# Mutating a nanobody against an Imm40 family immunity protein

The target was an Imm40 family immunity protein from Bacteroidales.

Target sequence: AYLQNRSFTKYHKSCPSKSETLRIAEEYYNSNIPILGGDVYFFNNGNIKPTYDNWYCNRNNSETSYEYVARSYQVACDYIKKYPDNANIFFSIVKGHIDE

Starting nanobody, numbered sequentially along the chain: QVKLEESGGGLVQAGRSLRLSCAASEHLDSFDVLGWFRQAPGKERESVAVIITLTGITSYADSVKGRFTISRDNAKKTLYLQMNSLKPEDTAVYYCAAIRLGRDIKSSWGQGTQVTVSS

The predicted pose of the binder on its target:
């Protein structure tokens, strides 16, 4: 329901890493997999450098696993969408586990 | 420790093609970035082609764009570099790399395969 109100362009020609990463984040959400955080890297001409820009989302004590998965997805999407557009960046995301 | 083994190098005339392979001892998706790098005598190692495993997005050095293609076969745990329209300046030892990103960037390298392009 929450995700149904989001409109994503299938292609972001100026920053394809954002649209592809958002699609993968949605796949994690749909699979009930929380997103623990992520990092932003700069690369140009094949060289990779950390930007040291990152986010994380720790589970709150009062959250069910379902609530955490949903919030962690929202946090990741908000960070990625707000990150300045740049053809020379990409994101890594760290998925978690939901055991039992 | 991942083991990476390159193959497919050799001596080739300018204008011809070679395909390099890199066999990995682990699933390729356990890494964040896979790539090919090269080092010519007396020069620093430089990036040739990389693929970001999460998204499949590739990036190439300007000197090889349109001529080289990076690809992979996850079932075979193998990374490839198709090198077309080879030039003498492509002569180098080519290395496969598997990179885990995070707080510390950790890179694993193959031993390299020689590519020599004669004019």
């Amino acid at each position: 329901a929450y995700l149904q109100n989001r409109s994503f362009t299938k292609y972001h020609k100026s920053c394809p890493s954002k649209s592809e990463t958002l699609r993968i984040a949605e796949e994690y959400y749909n699979s009930n997999i929380p997103i623990l955080g992520g990092d932003v890297y700069f690369f140009n001409n094949g060289n990779i450098k950390p930007t040291y820009d990152n986010w994380y989302c720790n589970r709150n004590n009062s959250e069910t696993s379902y609530e955490y998965v949903a919030r962690s997805y929202q946090v990741a999407c908000d960070y990625i969408k707000k990150y300045p557009d740049n053809a020379n960046i990409f994101f890594s995301i760290v998925k978690g586990h939901i055991d039992e | 420790q991942v083991k990476l083994e390159e193959s497919g190098g050799g001596l080739v005339q300018a204008g011809r093609s070679l395909r390099l392979s890199c066999a990995a001892s682990e699933h390729l998706d356990s890494f964040d970035v896979l790539g090919w790098f090269r080092q010519a005598p007396g020069k620093e190692r430089e990036s040739v082609a990389v693929i970001i495993t999460l998204t499949g997005i590739t990036s190439y050095a300007d000197s090889v764009k349109g001529r080289f293609t990076i690809s992979r076969d996850n079932a075979k745990k193998t990374l490839y570099l198709q090198m077309n329209s080879l030039k003498p300046e492509d002569t180098a030892v080519y290395y496969c790399a598997a990179i885990r990103l995070g707080r510390d960037i950790k890179s694993s390298w193959g031993q390299g395969t020689q590519v020599t392009v004669s004019s």

All structures and binding outcomes here were computed predictions, and none was checked by experiment.

## CDR2 and the neighbouring CDR3 loop

The first candidate combined Ile57→Val and Ser59→Tyr in CDR2 with Leu101→Lys in CDR3. The starting nanobody had no reliable placement on the target, so the old residues had no assignable contacts. The candidate came out behind in the prediction. It was not reliably placed either, leaving the loss unexplained, and the start remained the incumbent.

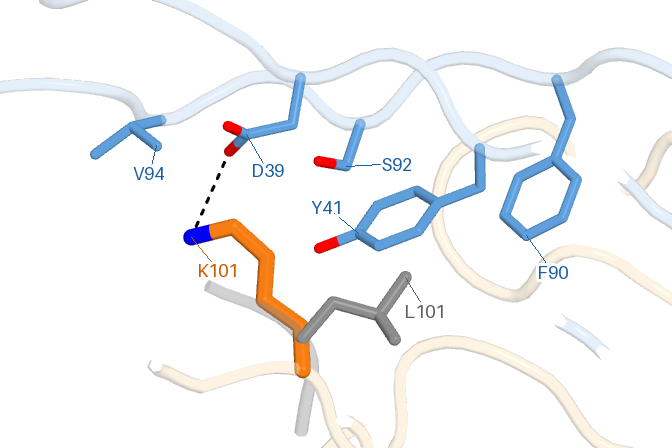
Leu101→Lys with target Asp39, Tyr41 and Phe90; close-ups show the old side chain in gray, the new in orange and target residues in blue. Throughout, dashed lines are the polar contacts of just the one model drawn; the discussion ignores those that don't recur across predictions.

Ile57→Leu was tried alone, again with no contacts known for the isoleucine. Predicted affinity was higher, and this candidate became the incumbent. The nanobody now took a defined position, with Leu57 against Ser17 and Glu20 of a target helix. Leucine and isoleucine are equally large and similarly hydrophobic, so shape probably mattered: branching farther from the backbone may have fitted the helix surface better.

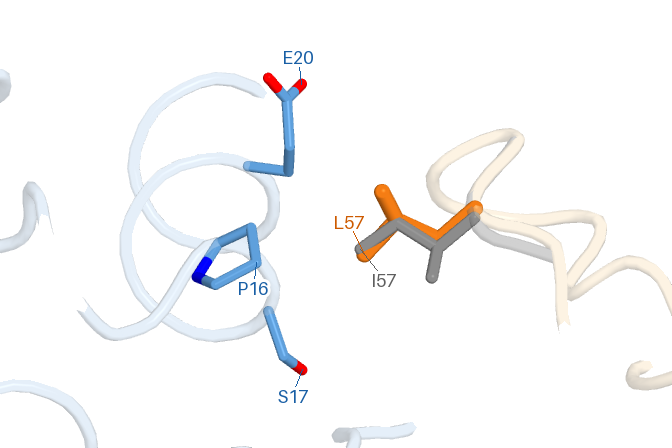
Ile57→Leu with target Pro16, Ser17 and Glu20.

Leu54→Phe replaced a CDR2 side chain that lay against target Ile24 and Ile93. The modelled interaction got weaker. No dependable binding arrangement remained, which suggested that this hydrophobic patch accommodated leucine more readily than a larger, rigid ring.

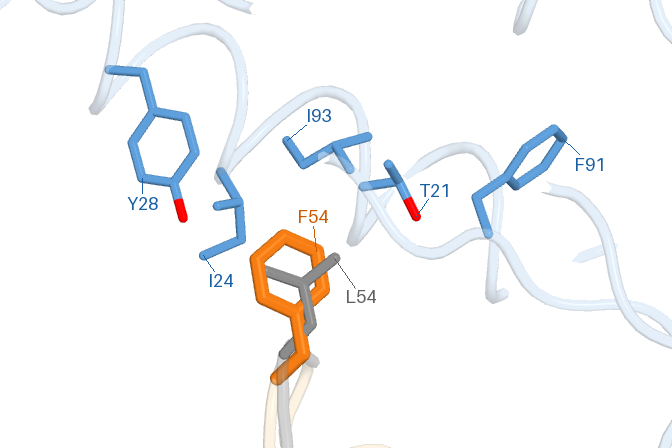
Leu54→Phe with target Ile24, Tyr28 and Ile93.

Ile52→Asn, Ser59→Phe and Gly102→Val came together. In the incumbent, Ile52 touched target Phe43 and Phe90, Ser59 also met Phe43, and the Gly102 backbone hydrogen-bonded to target Tyr41. The candidate was less likely to bind, by the model, and its placement became uncertain. Putting a polar amide beside two aromatic rings was one plausible cause, though crowding from either enlarged residue could have contributed.

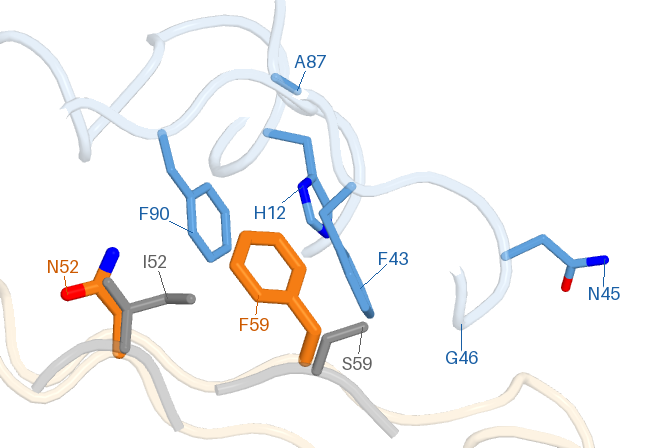
Ser59→Phe and Ile52→Asn with target Phe43, Asn45, Gly46 and Phe90.

Leu57→Asn put an amide where leucine rested on target Ser17 and Glu20. The predicted effect was strongly negative, and the complex lost its defined arrangement. Asparagine resembles leucine in outline, so the position seemed to need a nonpolar surface as well as a suitable shape.

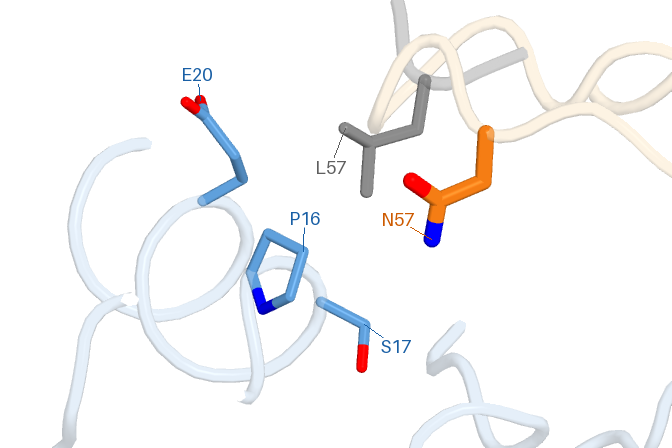
Leu57→Asn with target Pro16, Ser17 and Glu20.

The next candidate carried Val50→Ala, Ser59→Asp and Arg103→Leu. Binder Val50 and Ser59 both touched target Phe43, while Arg103 formed a salt bridge with target Asp39. Predicted affinity was about the same, and the incumbent stayed. Ala50 and Asp59 still met Phe43, Leu103 made no lasting contact, and binder Ile99 and Leu101 reached target Ile48. The added packing may have offset the lost salt bridge.

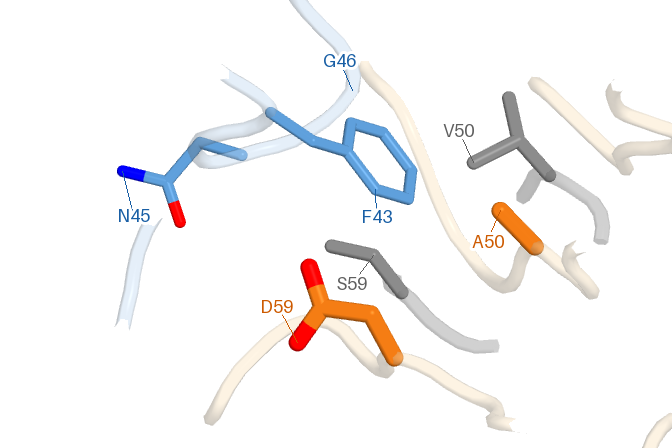
Ser59→Asp and Val50→Ala with target Phe43, Asn45 and Gly46.

Leu57→Ser exchanged the leucine on target Ser17 and Glu20 for a small hydroxyl-bearing residue. It came out behind in the prediction, with no trustworthy placement. As with asparagine, the loss of nonpolar contact with the helix was the likely reason.

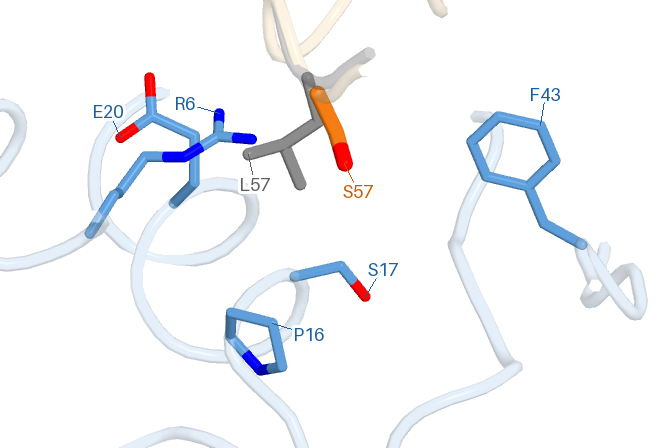
Leu57→Ser with target Pro16, Ser17, Glu20 and Phe43.

Ile52→His changed only the binder residue that leaned on target Phe43 and Phe90. Predicted affinity was lower, and the nanobody no longer settled convincingly on the target. Although histidine is aromatic, its polar nitrogens probably suited the two phenylalanines less well than a purely hydrocarbon side chain.

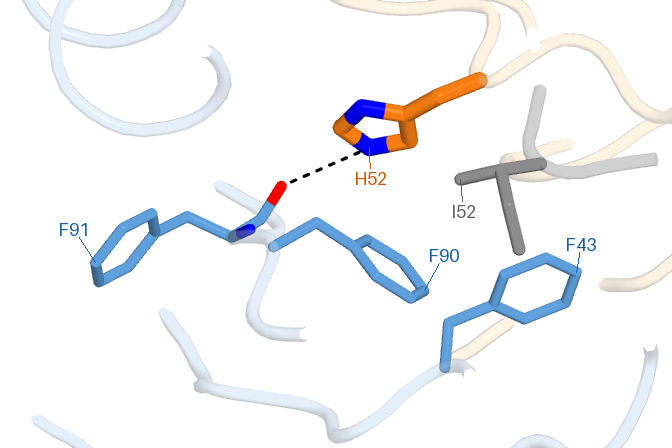
Ile52→His with target Phe43, Phe90 and Phe91.

## CDR3 at the interface edge

Ser107→Trp introduced a large ring at a CDR3 position that had no persistent contact with the target. The modelled interaction got much stronger, and Trp107 joined Leu57 in the incumbent.

The tryptophan made no lasting target contact either, but the interface rearranged. Binder Leu57 reached target Phe43, and Ser59 gained hydrogen bonds to the backbone of target Asn45 and Gly46. Meanwhile, binder Val33 left target Phe90, Val50 left Phe43, and Gly102 lost its hydrogen bond to target Tyr41. The benefit appeared indirect, perhaps arising from a change in how CDR3 sat against the nanobody body.

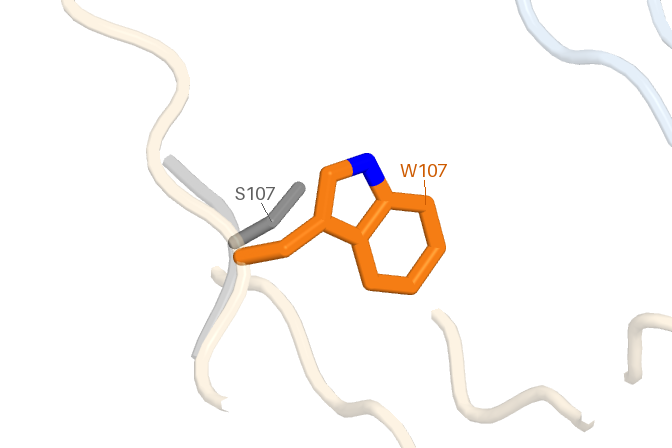
Ser107→Trp, with no target residue near enough to draw.

Arg103→Asp reversed the charge of a residue that, in this incumbent, no longer engaged the target consistently. The predicted effect was negative. Asp103 found no steady partner either. Binder Val50 and Ile105 gained contacts with target Phe43 and Pro50, respectively, but Leu57 left Phe43, and the hydrogen bonds from binder Ser59 to the target Asn45 backbone and between the backbones of binder Tyr60 and target Gly46 disappeared. Loosening at that target loop may have outweighed the new packing.

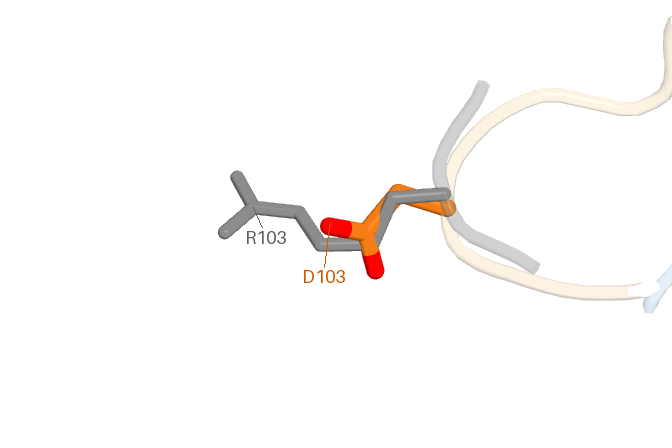
Arg103→Asp, with no target residue within drawing distance.

## CDR2 against the target helix

Leu57→Ala shortened a side chain that by then spanned target Pro16, Ser17, Glu20 and Phe43. The candidate was far less likely to bind, by the model. Ala57 retained only Phe43, and binder Leu54 also lost target Ile93. A methyl group was apparently too short to reach the helix, so nonpolar character alone did not suffice.

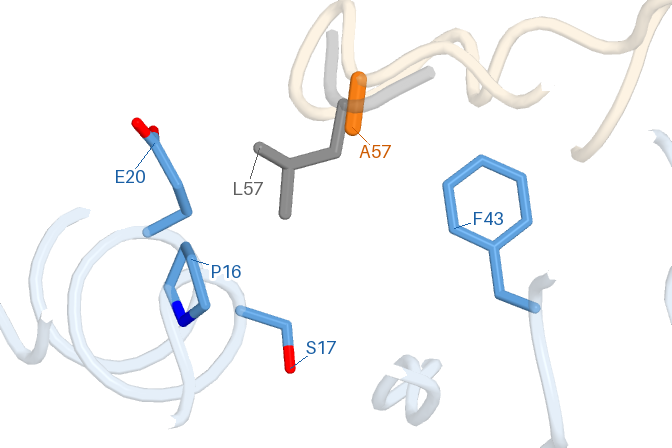
Leu57→Ala with target Pro16, Ser17, Glu20 and Phe43.

Thr55→Tyr enlarged a CDR2 residue resting on target Glu20. Predicted affinity was much lower. Tyr55 kept Glu20, added target Ile24 and hydrogen-bonded to the target Phe91 backbone, while binder Gly102 and Ile105 picked up target Tyr41. However, Leu57 lost its contact with Glu20. The ring may have disturbed the fit of CDR2 along the helix, but the contacts did not readily explain so large a drop.

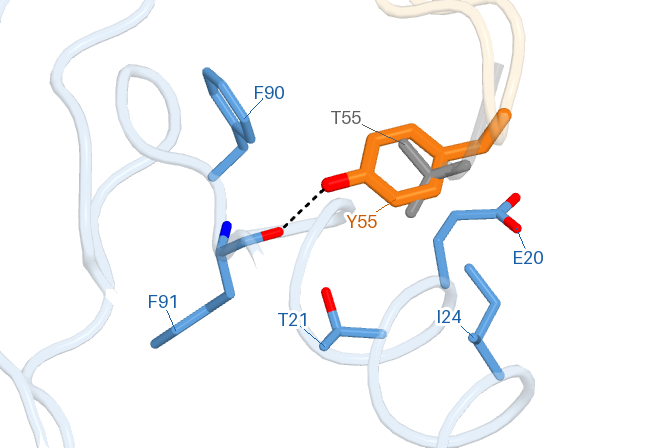
Thr55→Tyr with target Glu20, Ile24 and Phe91.

## The middle of CDR3

Ile99→Gly, Arg100→Tyr and Arg103→Asp altered three binder residues, none of which had a stable target partner. This candidate came out ahead in the prediction, and all three mutations entered the incumbent.

Gly99 and Tyr100 made no sustained target contact. Asp103 now lay against target Tyr52 and binder Ile105 against target Ile48, although the backbone hydrogen bond between binder Tyr60 and target Gly46 was lost. Arg103→Asp alone had been unfavourable in the same incumbent, so one or both accompanying mutations made the difference, possibly by reshaping the loop. Their shares could not be separated.

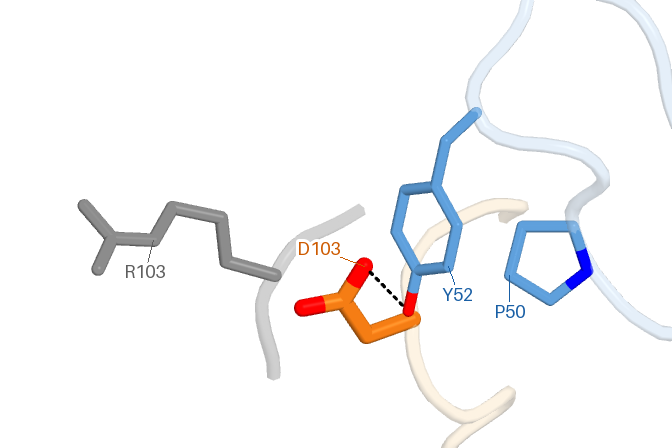
Arg103→Asp with target Pro50 and Tyr52, the old binder superimposed on the new pose.

## CDR2 across the target's strands, loop and helix

Ile52→Tyr placed a phenol ring where the binder's isoleucine met target Phe43 and Phe90. The modelled interaction got much weaker, and no reliable complex emerged. Together with the histidine result, this suggested that the site preferred a compact aliphatic group to a ring bearing polar atoms.

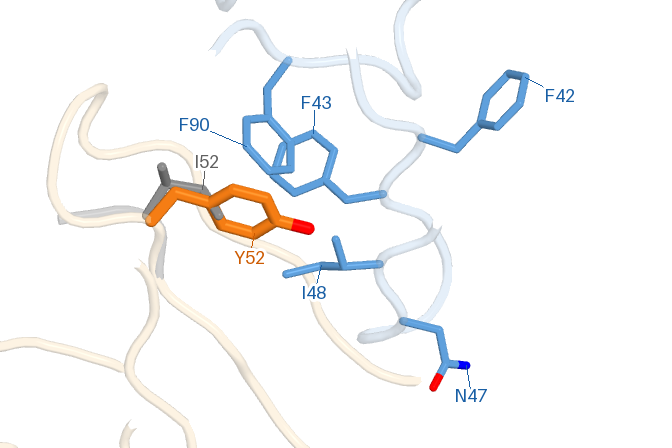
Binder Ile52→Tyr with target Phe43, Ile48 and Phe90, the variant superimposed on the earlier design's pose.

Val50→Asp, Thr55→Arg and Ser59→Ile were combined. Binder Val50 had touched target Gly46 and Thr55 target Glu20, while Ser59 met target Phe43 and hydrogen-bonded to the backbone of Asn45 and Gly46. The candidate came out far behind in the prediction, with a placement too uncertain to give contacts. Isoleucine lacks serine's hydroxyl, and an aspartate beside the loop may have been costly to bury, but no single mutation could be blamed.

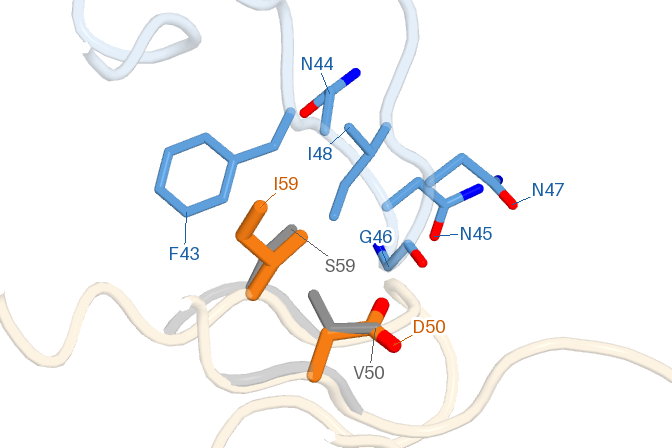
Ser59→Ile and Val50→Asp with target Phe43 through Ile48, the variant superimposed on the earlier design's pose.

Leu57→Phe substituted an aromatic ring for the leucine, which in this incumbent contacted target Ser17 and Glu20. By the model, the candidate was less likely to bind. Phe57 touched target Pro16, Ser17 and Phe43 but not Glu20, and binder Leu101 gained target Ile48. The flat ring presumably matched the helix less well, consistent with a need for leucine's particular shape.

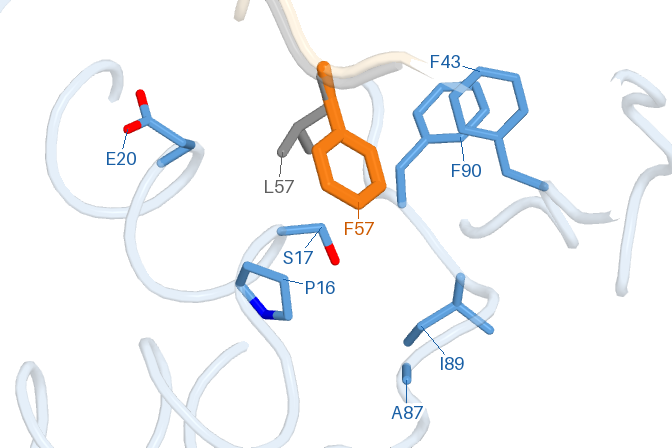
Leu57→Phe with target Pro16, Ser17, Glu20 and Phe43.

Gly56→Asp added a charged side chain at a CDR2 position with no regular target contact. The predicted effect was essentially neutral, and the incumbent kept its glycine. Asp56 also had no steady partner, probably because it faced solvent.

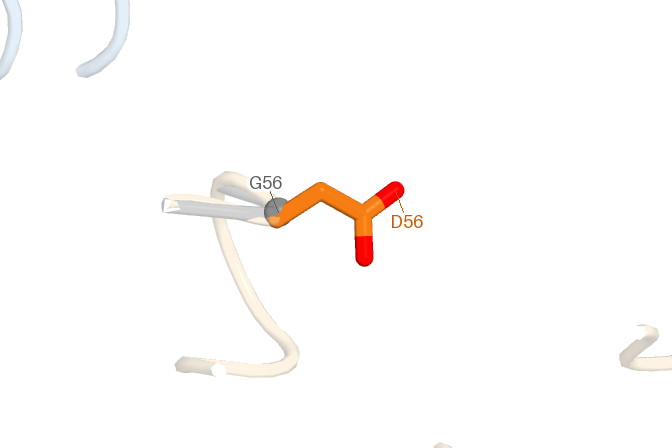
Gly56→Asp, with no target residue close enough to show.

Leu54→Trp, Thr58→Glu and Ser59→Trp were made together. Binder Leu54 had sat on target Ile24 and Ile93, Thr58 had only grazed target Phe43, and Ser59 had met Phe43 and hydrogen-bonded to the target loop backbone. Predicted affinity was far lower.

The nanobody shifted on the target. Trp54 met target Ser92 instead of the isoleucines, Glu58 had no lasting partner, and Trp59 lay over target Phe43, Asn45 and Gly46 without the serine's hydrogen bonds. Binder Val50 left Gly46, and the binder Asp62 backbone lost its hydrogen bond to Asn45. The added bulk plausibly displaced CDR2, though the individual effects were not isolated.

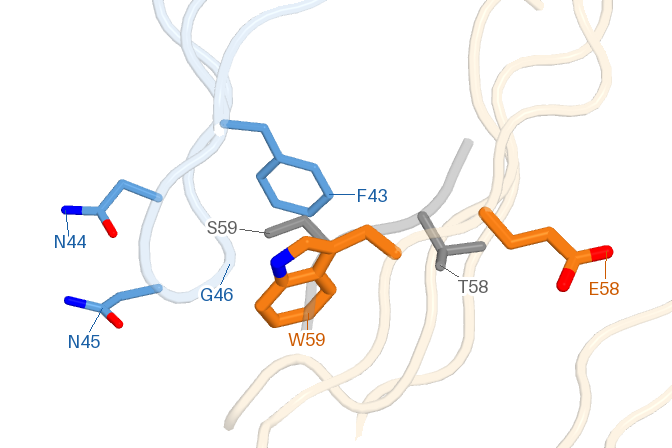
Ser59→Trp and Thr58→Glu with target Phe43, Asn44, Asn45 and Gly46.

## The whole interface

The best design overall carried Ile57→Leu, Ile99→Gly, Arg100→Tyr, Arg103→Asp and Ser107→Trp. It came out far ahead of the start in the prediction, with a confidently modelled interface.

Final sequence: QVKLEESGGGLVQAGRSLRLSCAASEHLDSFDVLGWFRQAPGKERESVAVIITLTGLTSYADSVKGRFTISRDNAKKTLYLQMNSLKPEDTAVYYCAAGYLGDDIKWSWGQGTQVTVSS

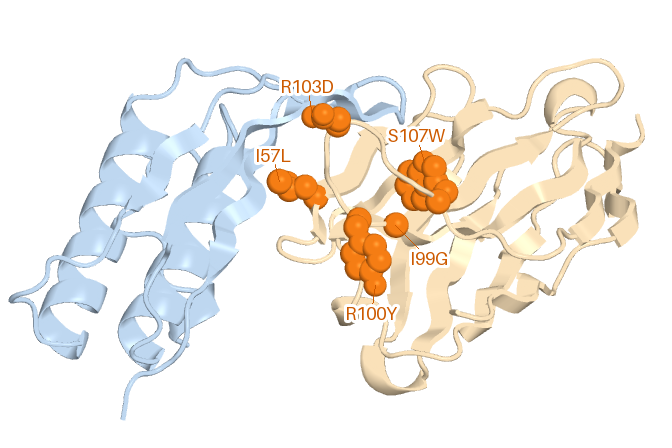
The final complex, with the target in pale blue, the binder in pale orange and side chains differing from the start as orange spheres.

The predictions favoured an interface carried by medium-sized aliphatic side chains in CDR2: Ile52 on target Phe43 and Phe90, Leu54 on target Ile24 and Ile93, and Leu57 on target Ser17 and Glu20. Position 57 had the fullest evidence, with leucine ahead of isoleucine, alanine, serine, asparagine and phenylalanine. Small hydroxyl-bearing residues completed this face, Thr55 beside target Glu20 and Ser59 hydrogen-bonding to the backbone of target Asn45 and Gly46. Binder Val50 and the framework residues Ser47 and Asp62 also held that loop.

Around this core, binder Val33 and Ile105 met target Ile48, Leu101 met target Tyr41 and Phe90, and Asp103 met target Tyr52. The predictions favoured Trp107 despite its lack of direct contact, and Asp103 only in the candidate that also carried Gly99 and Tyr100.

They disfavoured the aromatic replacements tried at binder positions 52, 54, 55 and 57, and short or polar residues at 57. Bulky hydrophobic residues at 59 also looked best avoided, although they were tested only in combinations. On this target, the model preferred a close aliphatic fit in CDR2 to larger side chains, even when those made more contacts.